Biochemist: How does an antibody hold a surface that is greasy and charged at once? The target is a DUF6794 domain-containing protein from Bacteria. Its site is mostly helical, with leucines and isoleucines lying close to lysine, aspartates and a tyrosine. A binder must cover the greasy part without burying a charge that has no partner. Nothing here has been tested in a laboratory: the structures and all effects on binding are a model's predictions.

The target sequence is: MVDWNYPRTVDQAVERLISDLSLKDRVYVANLAREDLYLIHISLRSHIGQELGLWSGNKDLIESCRVMSGSPELRADQCPAVILEALWKKLRETHTLREVENKGFRQCGQ

The starting antibody, heavy then light variable domain, is: VH: QVQLVQSGAEVRKPGASVKVSCKASGDTFSLYEISWVRQAPGQGLEWMGGIYLITGRTNYAQAFQGRVTITANESTSTAYMELSSLRSEDTAIYYCARGEFFTGKAGYWGAGTLVTVSS VL: DIQMTQSPSTLSASIGDRVTITCRASEGISNYLAWYQQKPGKAPKLLIYKASNLQSGAPSRFSGSGSGTDFTLTISSLQPDDFATYYCQQLDSNPETFGGGTKLEIK

Co-folded model of the target and the binder:
């Protein structure tokens, strides 16, 4: 059960998830409103937990989630929400478009 | 156990509109993209457009921009494609397909809806 | 728009042959490429997703490879059930374009 492939920090987890998203899906997530994250979280919770070893005792990632959220009692089943919000924030830095002003040009895929 | 059930065959005259439905069952409807793909007799597959179900955001192929409208009703788990100003070359089988986040696959397809445009 | 050039358009082969079909994207699509099998009067059936992952229920004689712009579908030993038309599709960017198809016929 020791698997070095699991990310150990929220930042590493986010980079793993970004590498699995197509360009069109990265743009889609980046342009979600915050309230839409709740719907995405409900549906992606199991996938995120499985892919990142949260159900398999990835203590380092859980601790990283605790530090990032300021919640020292955070459980493994609460970590996907922390990771999803971090993913969303990261994608907004690189894939959000100024839609009206930039219709003729896009920076895709960075 | 996801199943995509499409509405029945349609016959229309040139200049009319047609609206095809695609009902999904099984998984949570709002997480997926529903795409519409058509195939004219003896021809290849042509992507028309898609809708992200949670937000209603649509994307259309340039060839159909202005003639196609894709919508969804989350309460009935149904997506719709409406094609206007029909021409005889719009005669085709119209498929819906469901895409998934993180996998880049469209693993579930409807059986298709034949739309015939003739005078 | 990303163009998908699929070759050959028609391929004749015998049962037991190793068959290779190629697809080239006009721009890099990473590994966001799918392969489909379609029989007359039926919807396309997914065989390969993300360039190399075999879909559940697809026969193990099918394999996919490639990344970036150049992709292949291989059938290691052709069976009677494999005579069909094959399509690639890129799913990296909208519009999610298809290749022109390869009709695989019995020799």
């Amino acid at each position: 059960m020791v698997d070095w492939n699991y990310p150990r920090t929220v930042d590493q987890a986010v980079e793993r998830l970004i590498s699995d998203l197509s360009l069109k899906d990265r743009v889609y997530v980046a342009n979600l409103a915050r309230e839409d994250l709740y719907l995405i979280h409900i549906s992606l919770r199991s996938h995120i937990g499985q892919e990142l070893g949260l159900w398999s005792g990835n203590k380092d990632l859980i601790e990283s989630c605790r530090v990032m959220s300021g919640s020292p009692e955070l459980r493994a089943d609460q970590c996907p929400a922390v990771i999803l919000e971090a993913l969303w924030k990261k994608l907004r830095e690189t894939h959000t478009l100024r839609e009206v002003e930039n219709k003729g040009f896009r920076q895709c895929g960075q | 156990q996801v199943q995509l059930v499409q509405s029945g065959a349609e016959v229309r005259k040139p200049g009319a509109s047609v609206k095809v439905s695609c009902k999904a069952s099984g998984d949570t409807f709002s997480l997926y993209e529903i795409s519409w793909v058509r195939q004219a007799p003896g021809q290849g597959l042509e992507w028309m457009g898609g809708i992200y179900l949670i937000t209603g955001r649509t994307n259309y192929a340039q060839a159909f921009q202005g003639r196609v409208t894709i919508t969804a009703n989350e309460s009935t788990s149904t997506a719709y494609m409406e094609l206007s100003s029909l021409r005889s070359e719009d005669t085709a089988i119209y498929y819906c397909a469901r895409g998934e986040f993180f996998t880049g696959k469209a693993g579930y397809w409807g059986a298709g809806t034949l739309v015939t445009v003739s005078s | 728009d990303i163009q998908m050039t699929q070759s050959p358009s028609t391929l004749s082969a015998s049962i037991g042959d190793r068959v290779t079909i190629t697809c080239r994207a006009s721009e890099g699509i990473s590994n966001y490429l799918a392969w489909y099998q379609q029989k007359p009067g039926k919807a396309p059936k997914l065989l390969i997703y993300k360039a190399s992952n075999l879909q559940s229920g697809a026969p193990s004689r099918f394999s996919g490879s490639g990344s970036g712009t150049d992709f292949t579908l291989t059938i290691s030993s052709l069976q009677p059930d494999d005579f069909a038309t094959y399509y690639c599709q890129q799913l990296d960017s909208n519009p999610e374009t298809f290749g022109g198809g390869t009709k695989l016929e019995i020799k």

I number each chain sequentially and mark antibody residues H: or L:. Residues without a prefix are the target's. The first variant carries H:I54S, in CDR-H2. What happens?

Structural biologist: Predicted binding is unchanged, so the starting design remains the parent sequence. H:Ile54 lies against Tyr28, Leu39 and Ile40. H:Ser54 gives up that greasy contact and hydrogen-bonds to Tyr28 instead, which may offset the loss.

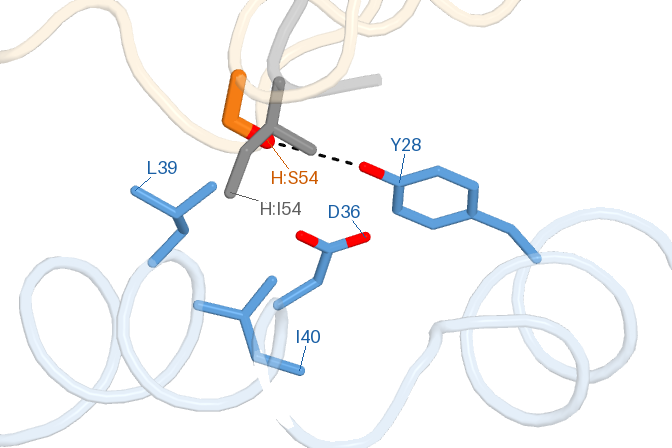
H:I54S with target residues Tyr28, Asp36, Leu39 and Ile40; the old side chain is gray, the new one orange and the target's residues blue. Here and below, any dashes link polar atoms that lie close in one sampled model; the discussion ignores those that don't recur across predictions.

Biochemist: And H:I54V, a smaller change at the same position?

Structural biologist: This too leaves predicted binding about level, and the parent sequence stands. H:Val54 still touches Leu39 but no longer reaches Tyr28 or Ile40. Valine is one carbon shorter and just as greasy, so those outer contacts probably contribute little.

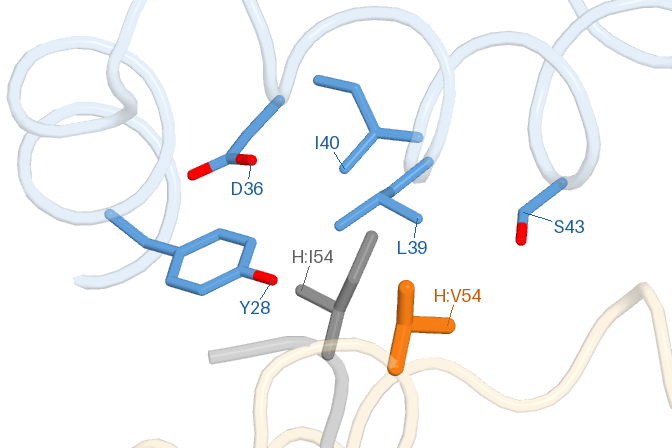
H:I54V with target residues Tyr28, Asp36, Leu39, Ile40 and Ser43.

Biochemist: Now the light chain. What does L:D92G do in CDR-L3?

Structural biologist: Predicted binding is far weaker, and the mutation is dropped. In the parent sequence, the side chain of L:Asp92 hydrogen-bonds to the backbone of Leu23, while its own backbone pairs with that of Lys24. With glycine, the model finds no placement it trusts. Glycine has no side chain and makes a loop more flexible, which may unsettle this edge of the interface.

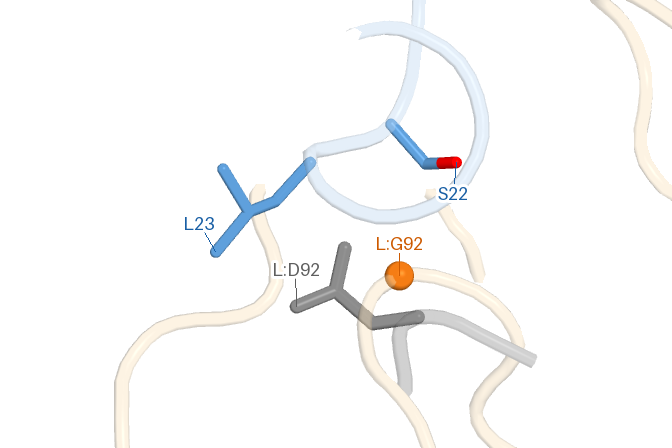
L:D92G with target residues Ser22 and Leu23.

Biochemist: The next variant carries two mutations, H:I54L/H:F102D, the second in CDR-H3.

Structural biologist: Predicted binding is again far weaker, so neither is kept. H:Phe102 sits among Leu17, Asp20, Leu21, Leu44 and His47. With both mutations present, the model has no reliable pose to read new contacts from. A negative charge placed among leucines and near Asp20 is a likely problem, but H:I54L is never tried alone, so the blame can't be divided.

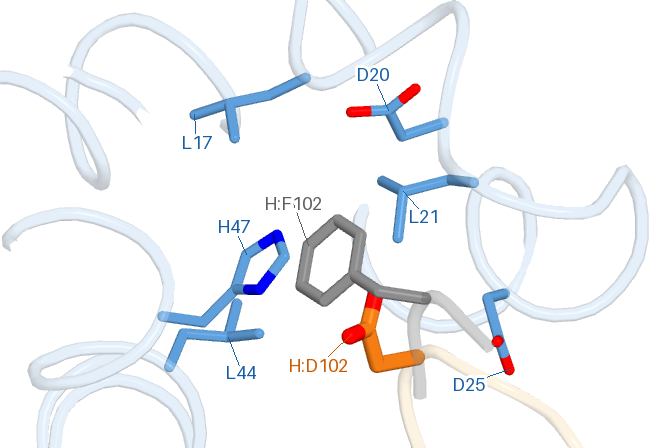
H:F102D with target residues Leu17, Asp20, Leu21, Asp25, Leu44 and His47.

Biochemist: Back in CDR-H2, what about H:R57Y?

Structural biologist: Predicted binding is stronger, and H:Tyr57 joins the parent sequence. H:Arg57 uses its side chain to hydrogen-bond to the backbone of Asn31. H:Tyr57 gives that up and rests on Tyr28, while H:Leu31 loses its contact with Ser43. An aromatic ring beside another aromatic ring is a plausible reason for the gain.

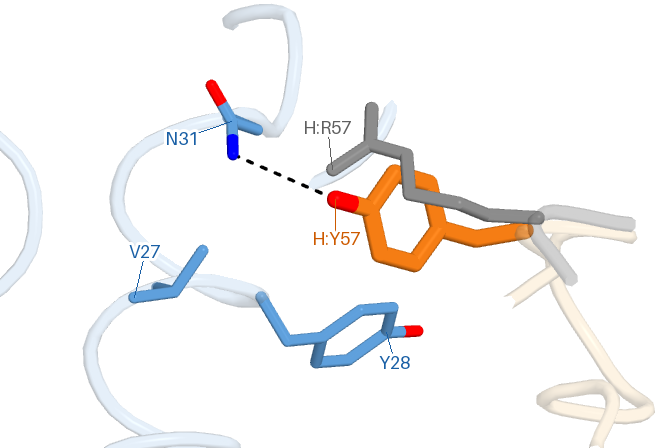
H:R57Y with target residues Val27, Tyr28 and Asn31.

Biochemist: On that new parent, H:L31N changes a greasy CDR-H1 residue to a polar one.

Structural biologist: Predicted binding holds steady, and leucine stays for now. H:Leu31 touches Tyr28 and Ile40, and its backbone hydrogen-bonds to Ser43. H:Asn31 has only light contact with Tyr28, Ile40, Ser43 and Leu44, though H:Thr55 now reaches Asp36. The position seems to lie where neither a greasy nor a polar side chain has a clear advantage.

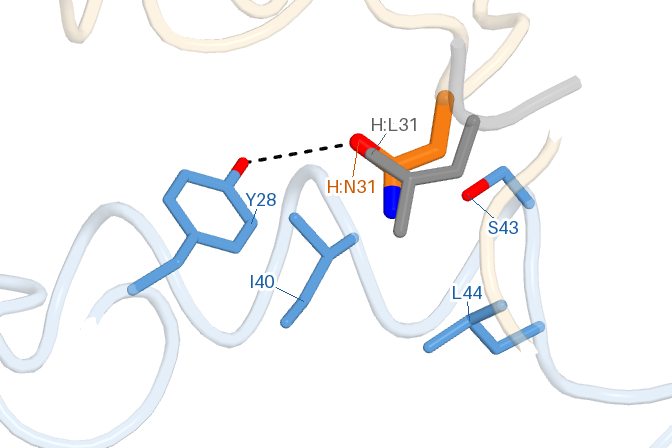
H:L31N with target residues Tyr28, Ile40, Ser43 and Leu44, the old binder laid onto the new pose.

Biochemist: L:Y32F, in CDR-L1, removes a single hydroxyl.

Structural biologist: Predicted binding is stronger, so L:Phe32 is carried forward alongside H:Tyr57. L:Tyr32 hydrogen-bonds through its side chain to the backbones of Asp20 and Ser22, and also touches Leu21 and Ser22. L:Phe32 loses those bonds but lies against Asp20, Leu21 and Ser22, while L:Lys50 gains a salt bridge and a hydrogen bond to Asp20. The ring seems to matter more here than the hydroxyl.

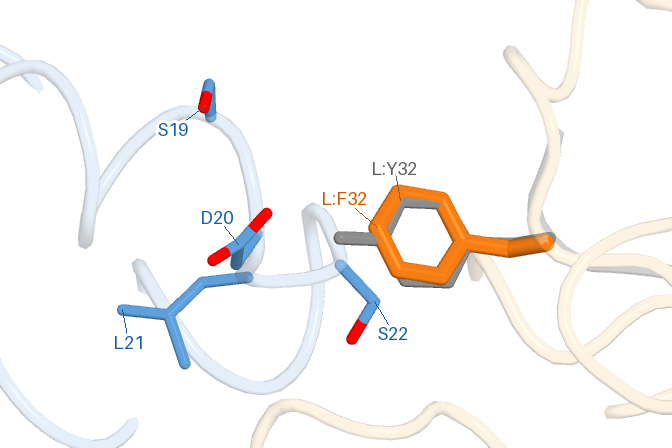
L:Y32F with target residues Ser19, Asp20, Leu21 and Ser22, the old binder laid onto the new pose.

Biochemist: What does the rigid side chain in H:I54P do?

Structural biologist: It makes no real difference to predicted binding, and isoleucine stays. Both residues touch Leu39, and H:Tyr57 picks up a contact with Leu32. With that main contact preserved, the flat result is unsurprising.

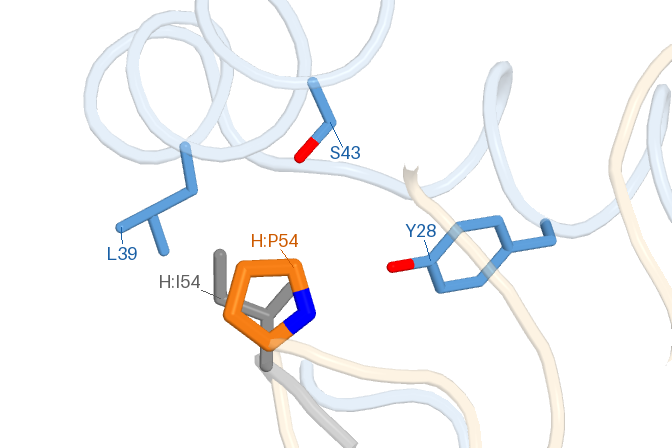
H:I54P with target residues Tyr28, Leu39 and Ser43.

Biochemist: Another pair: H:L31N returns, now together with H:F102W.

Structural biologist: Predicted binding is stronger, and both mutations enter the parent sequence. H:Asn31 now hydrogen-bonds to Ser43. H:Trp102 keeps Leu17, Leu21 and Leu44, adds Ile48, Leu84 and Leu87, and its backbone hydrogen-bonds to Asp25. It loses Asp20 and His47, and the whole pose shifts. The larger aromatic surface probably suits this leucine-rich patch, but H:F102W is not tested alone, so the gain belongs to the pair.

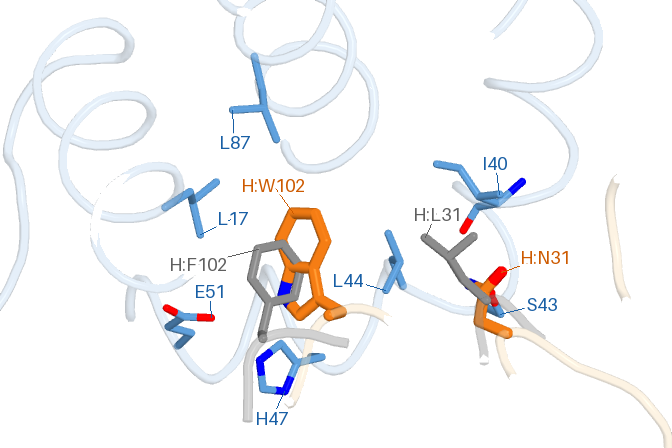
H:F102W and H:L31N with target residues Leu17, Ile40, Ser43, Leu44, His47, Glu51 and Leu87.

Biochemist: Next, H:T55S in CDR-H2, which takes away one methyl group.

Structural biologist: Predicted binding is weaker, and threonine stays. H:Ser55 keeps the hydrogen bond to Tyr28 but loses contact with Asp36. The pose also moves, and H:Trp102 loses Ile48 and Leu84. The missing methyl may leave the loop less well supported.

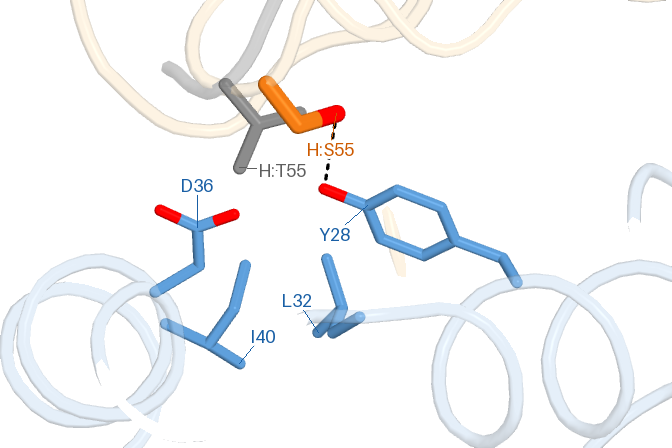
H:T55S with target residues Tyr28, Leu32, Asp36 and Ile40.

Biochemist: And H:Y52W, nearby in the same loop?

Structural biologist: Predicted binding is weaker here as well, so tyrosine remains. H:Tyr52 hydrogen-bonds to Asp25 and lies against Tyr28; H:Trp52 keeps only the second contact. Around it, H:Thr55 loses both Tyr28 and Asp36, and H:Trp102 loses Ile48. Tryptophan's extra bulk may be pushing its neighbors out of place.

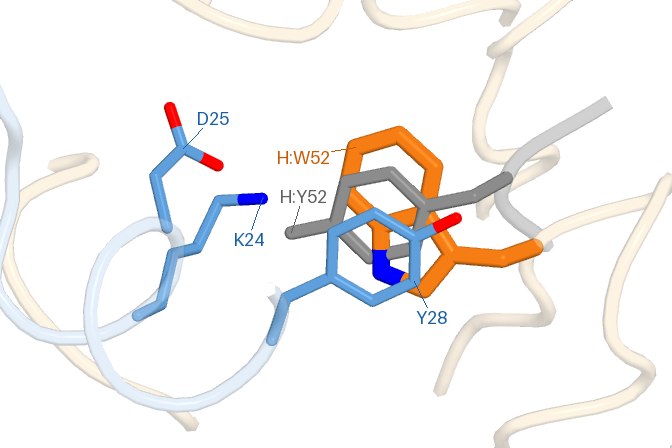
H:Y52W with target residues Lys24, Asp25 and Tyr28.

Biochemist: The following variant joins two chains: H:W102H/L:N53R, the latter in CDR-L2.

Structural biologist: Predicted binding is weaker, and neither mutation is kept. H:His102 retains Leu21, Leu44 and the backbone hydrogen bond to Asp25, and gains His47, but loses Leu17, Ile48, Leu84 and Leu87. Position L:53 has no steady contact with the target before or after. A smaller, more polar ring probably covers the greasy patch less well, though the two mutations are not separated.

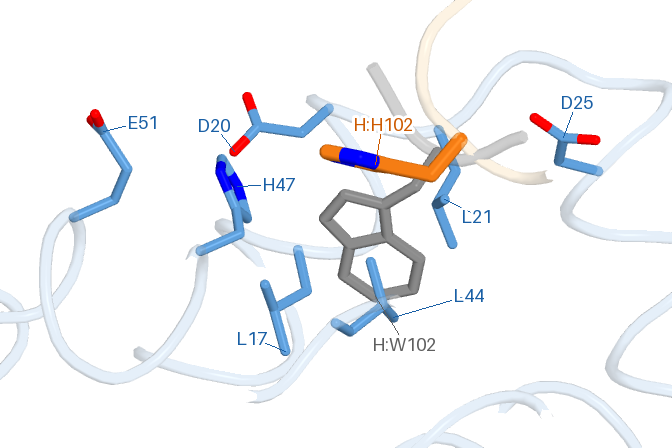
H:W102H with target residues Leu17, Asp20, Leu21, Asp25, Leu44, His47 and Glu51.

Biochemist: H:Y57P revisits a position that has already changed once.

Structural biologist: Predicted binding is weaker, so H:Tyr57 stays. Proline still touches Tyr28, and H:Asn31 and H:Tyr52 gain hydrogen bonds to Tyr28 and Lys24. Yet the pose shifts, and H:Trp102 loses Ile48 and Leu84. Proline has no aromatic ring to offer Tyr28, which may be part of the cost.

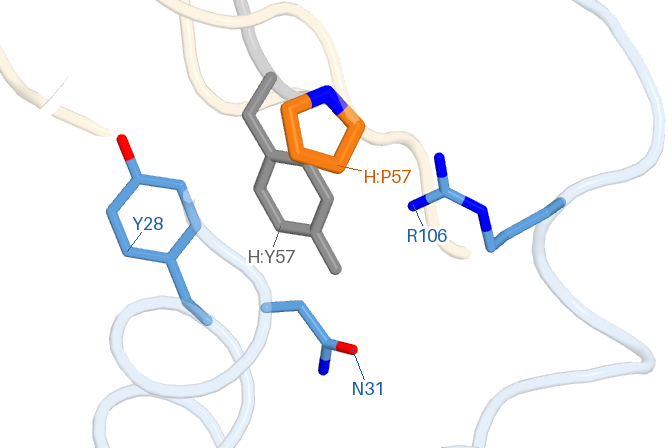
H:Y57P with target residues Tyr28, Asn31 and Arg106.

Biochemist: L:D92Y puts a large side chain where glycine was tried.

Structural biologist: Predicted binding is about equal, and aspartate is retained. L:Tyr92 loses the side-chain hydrogen bond to Leu23 but lies against Ser22 and Leu23, and the backbone pairing with Leu23 and Lys24 survives. That pairing may matter more than the aspartate's charge.

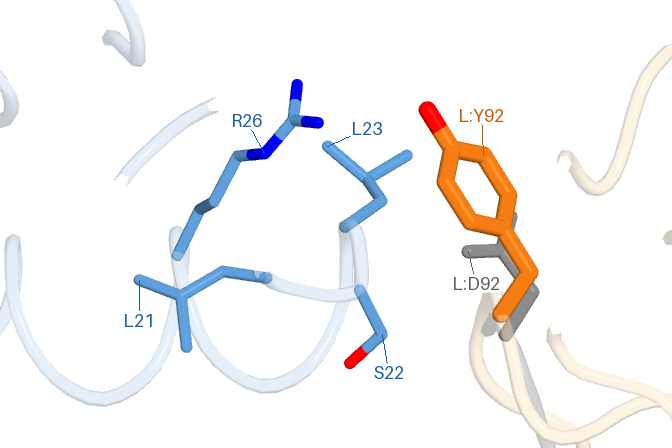
L:D92Y with target residues Leu21, Ser22, Leu23 and Arg26.

Biochemist: Finally, H:Y52H?

Structural biologist: Predicted binding does not change appreciably, and the parent sequence stands. Like tryptophan, H:His52 loses the hydrogen bond to Asp25 and keeps Tyr28, so losing that bond can't by itself explain tryptophan's poorer result. Histidine is smaller, and H:Tyr57 gains a hydrogen bond to Asp36 and a contact with Leu32, which may compensate.

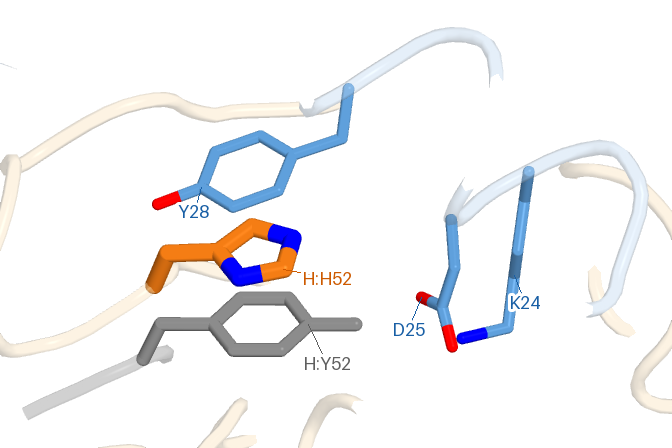
H:Y52H with target residues Lys24, Asp25 and Tyr28.

Biochemist: Which sequence is best overall, then?

Structural biologist: The one carrying H:L31N/H:R57Y/H:F102W/L:Y32F. Its predicted binding is far stronger than the starting design's, though the model is only moderately confident in the interface.

The final antibody, heavy then light variable domain, is: VH: QVQLVQSGAEVRKPGASVKVSCKASGDTFSNYEISWVRQAPGQGLEWMGGIYLITGYTNYAQAFQGRVTITANESTSTAYMELSSLRSEDTAIYYCARGEFWTGKAGYWGAGTLVTVSS VL: DIQMTQSPSTLSASIGDRVTITCRASEGISNFLAWYQQKPGKAPKLLIYKASNLQSGAPSRFSGSGSGTDFTLTISSLQPDDFATYYCQQLDSNPETFGGGTKLEIK

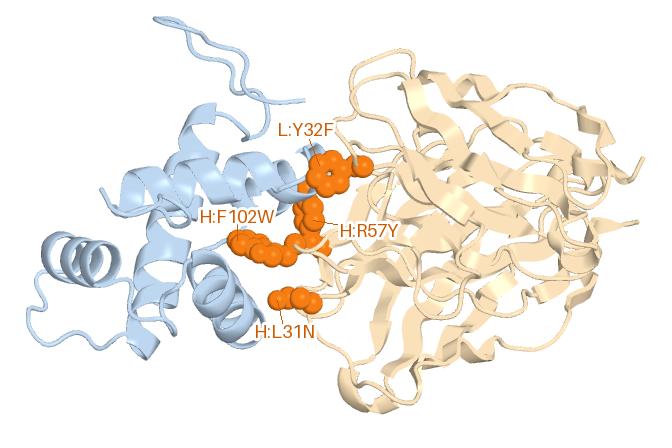
The whole final complex, with the target pale blue, the binder pale orange and the side chains that differ from the start as orange spheres.

Biochemist: So what does this target want from a binder?

Structural biologist: The predictions favor a broad aromatic side chain at H:102, over Leu17, Leu21, Leu44 and Leu87. Aspartate and histidine there both accompany weaker predicted binding, but always beside a second mutation, so that lesson is likely rather than proven. At H:57, they favor tyrosine against Tyr28 over arginine or proline. At L:32, a plain phenyl ring does better than tyrosine near Leu21 and Ser22.

Biochemist: And the polar contacts?

Structural biologist: Threonine is preferred to serine at H:55, near Tyr28 and Asp36. H:52 accepts tyrosine or histidine, but tryptophan is best avoided. L:92 accepts aspartate or tyrosine, while glycine is the change to avoid. H:Glu33 and L:Glu96 both form salt bridges with Lys24 in the final model; neither is varied, so keeping them is sensible but untested. H:54 is forgiving: serine, valine and proline all match isoleucine, and leucine is seen only beside H:F102D. H:31 also tolerates leucine or asparagine, at least before H:102 changes. In short, the predictions favor aromatic cover for the greasy patch, acidic partners for Lys24, and no added charge among the leucines.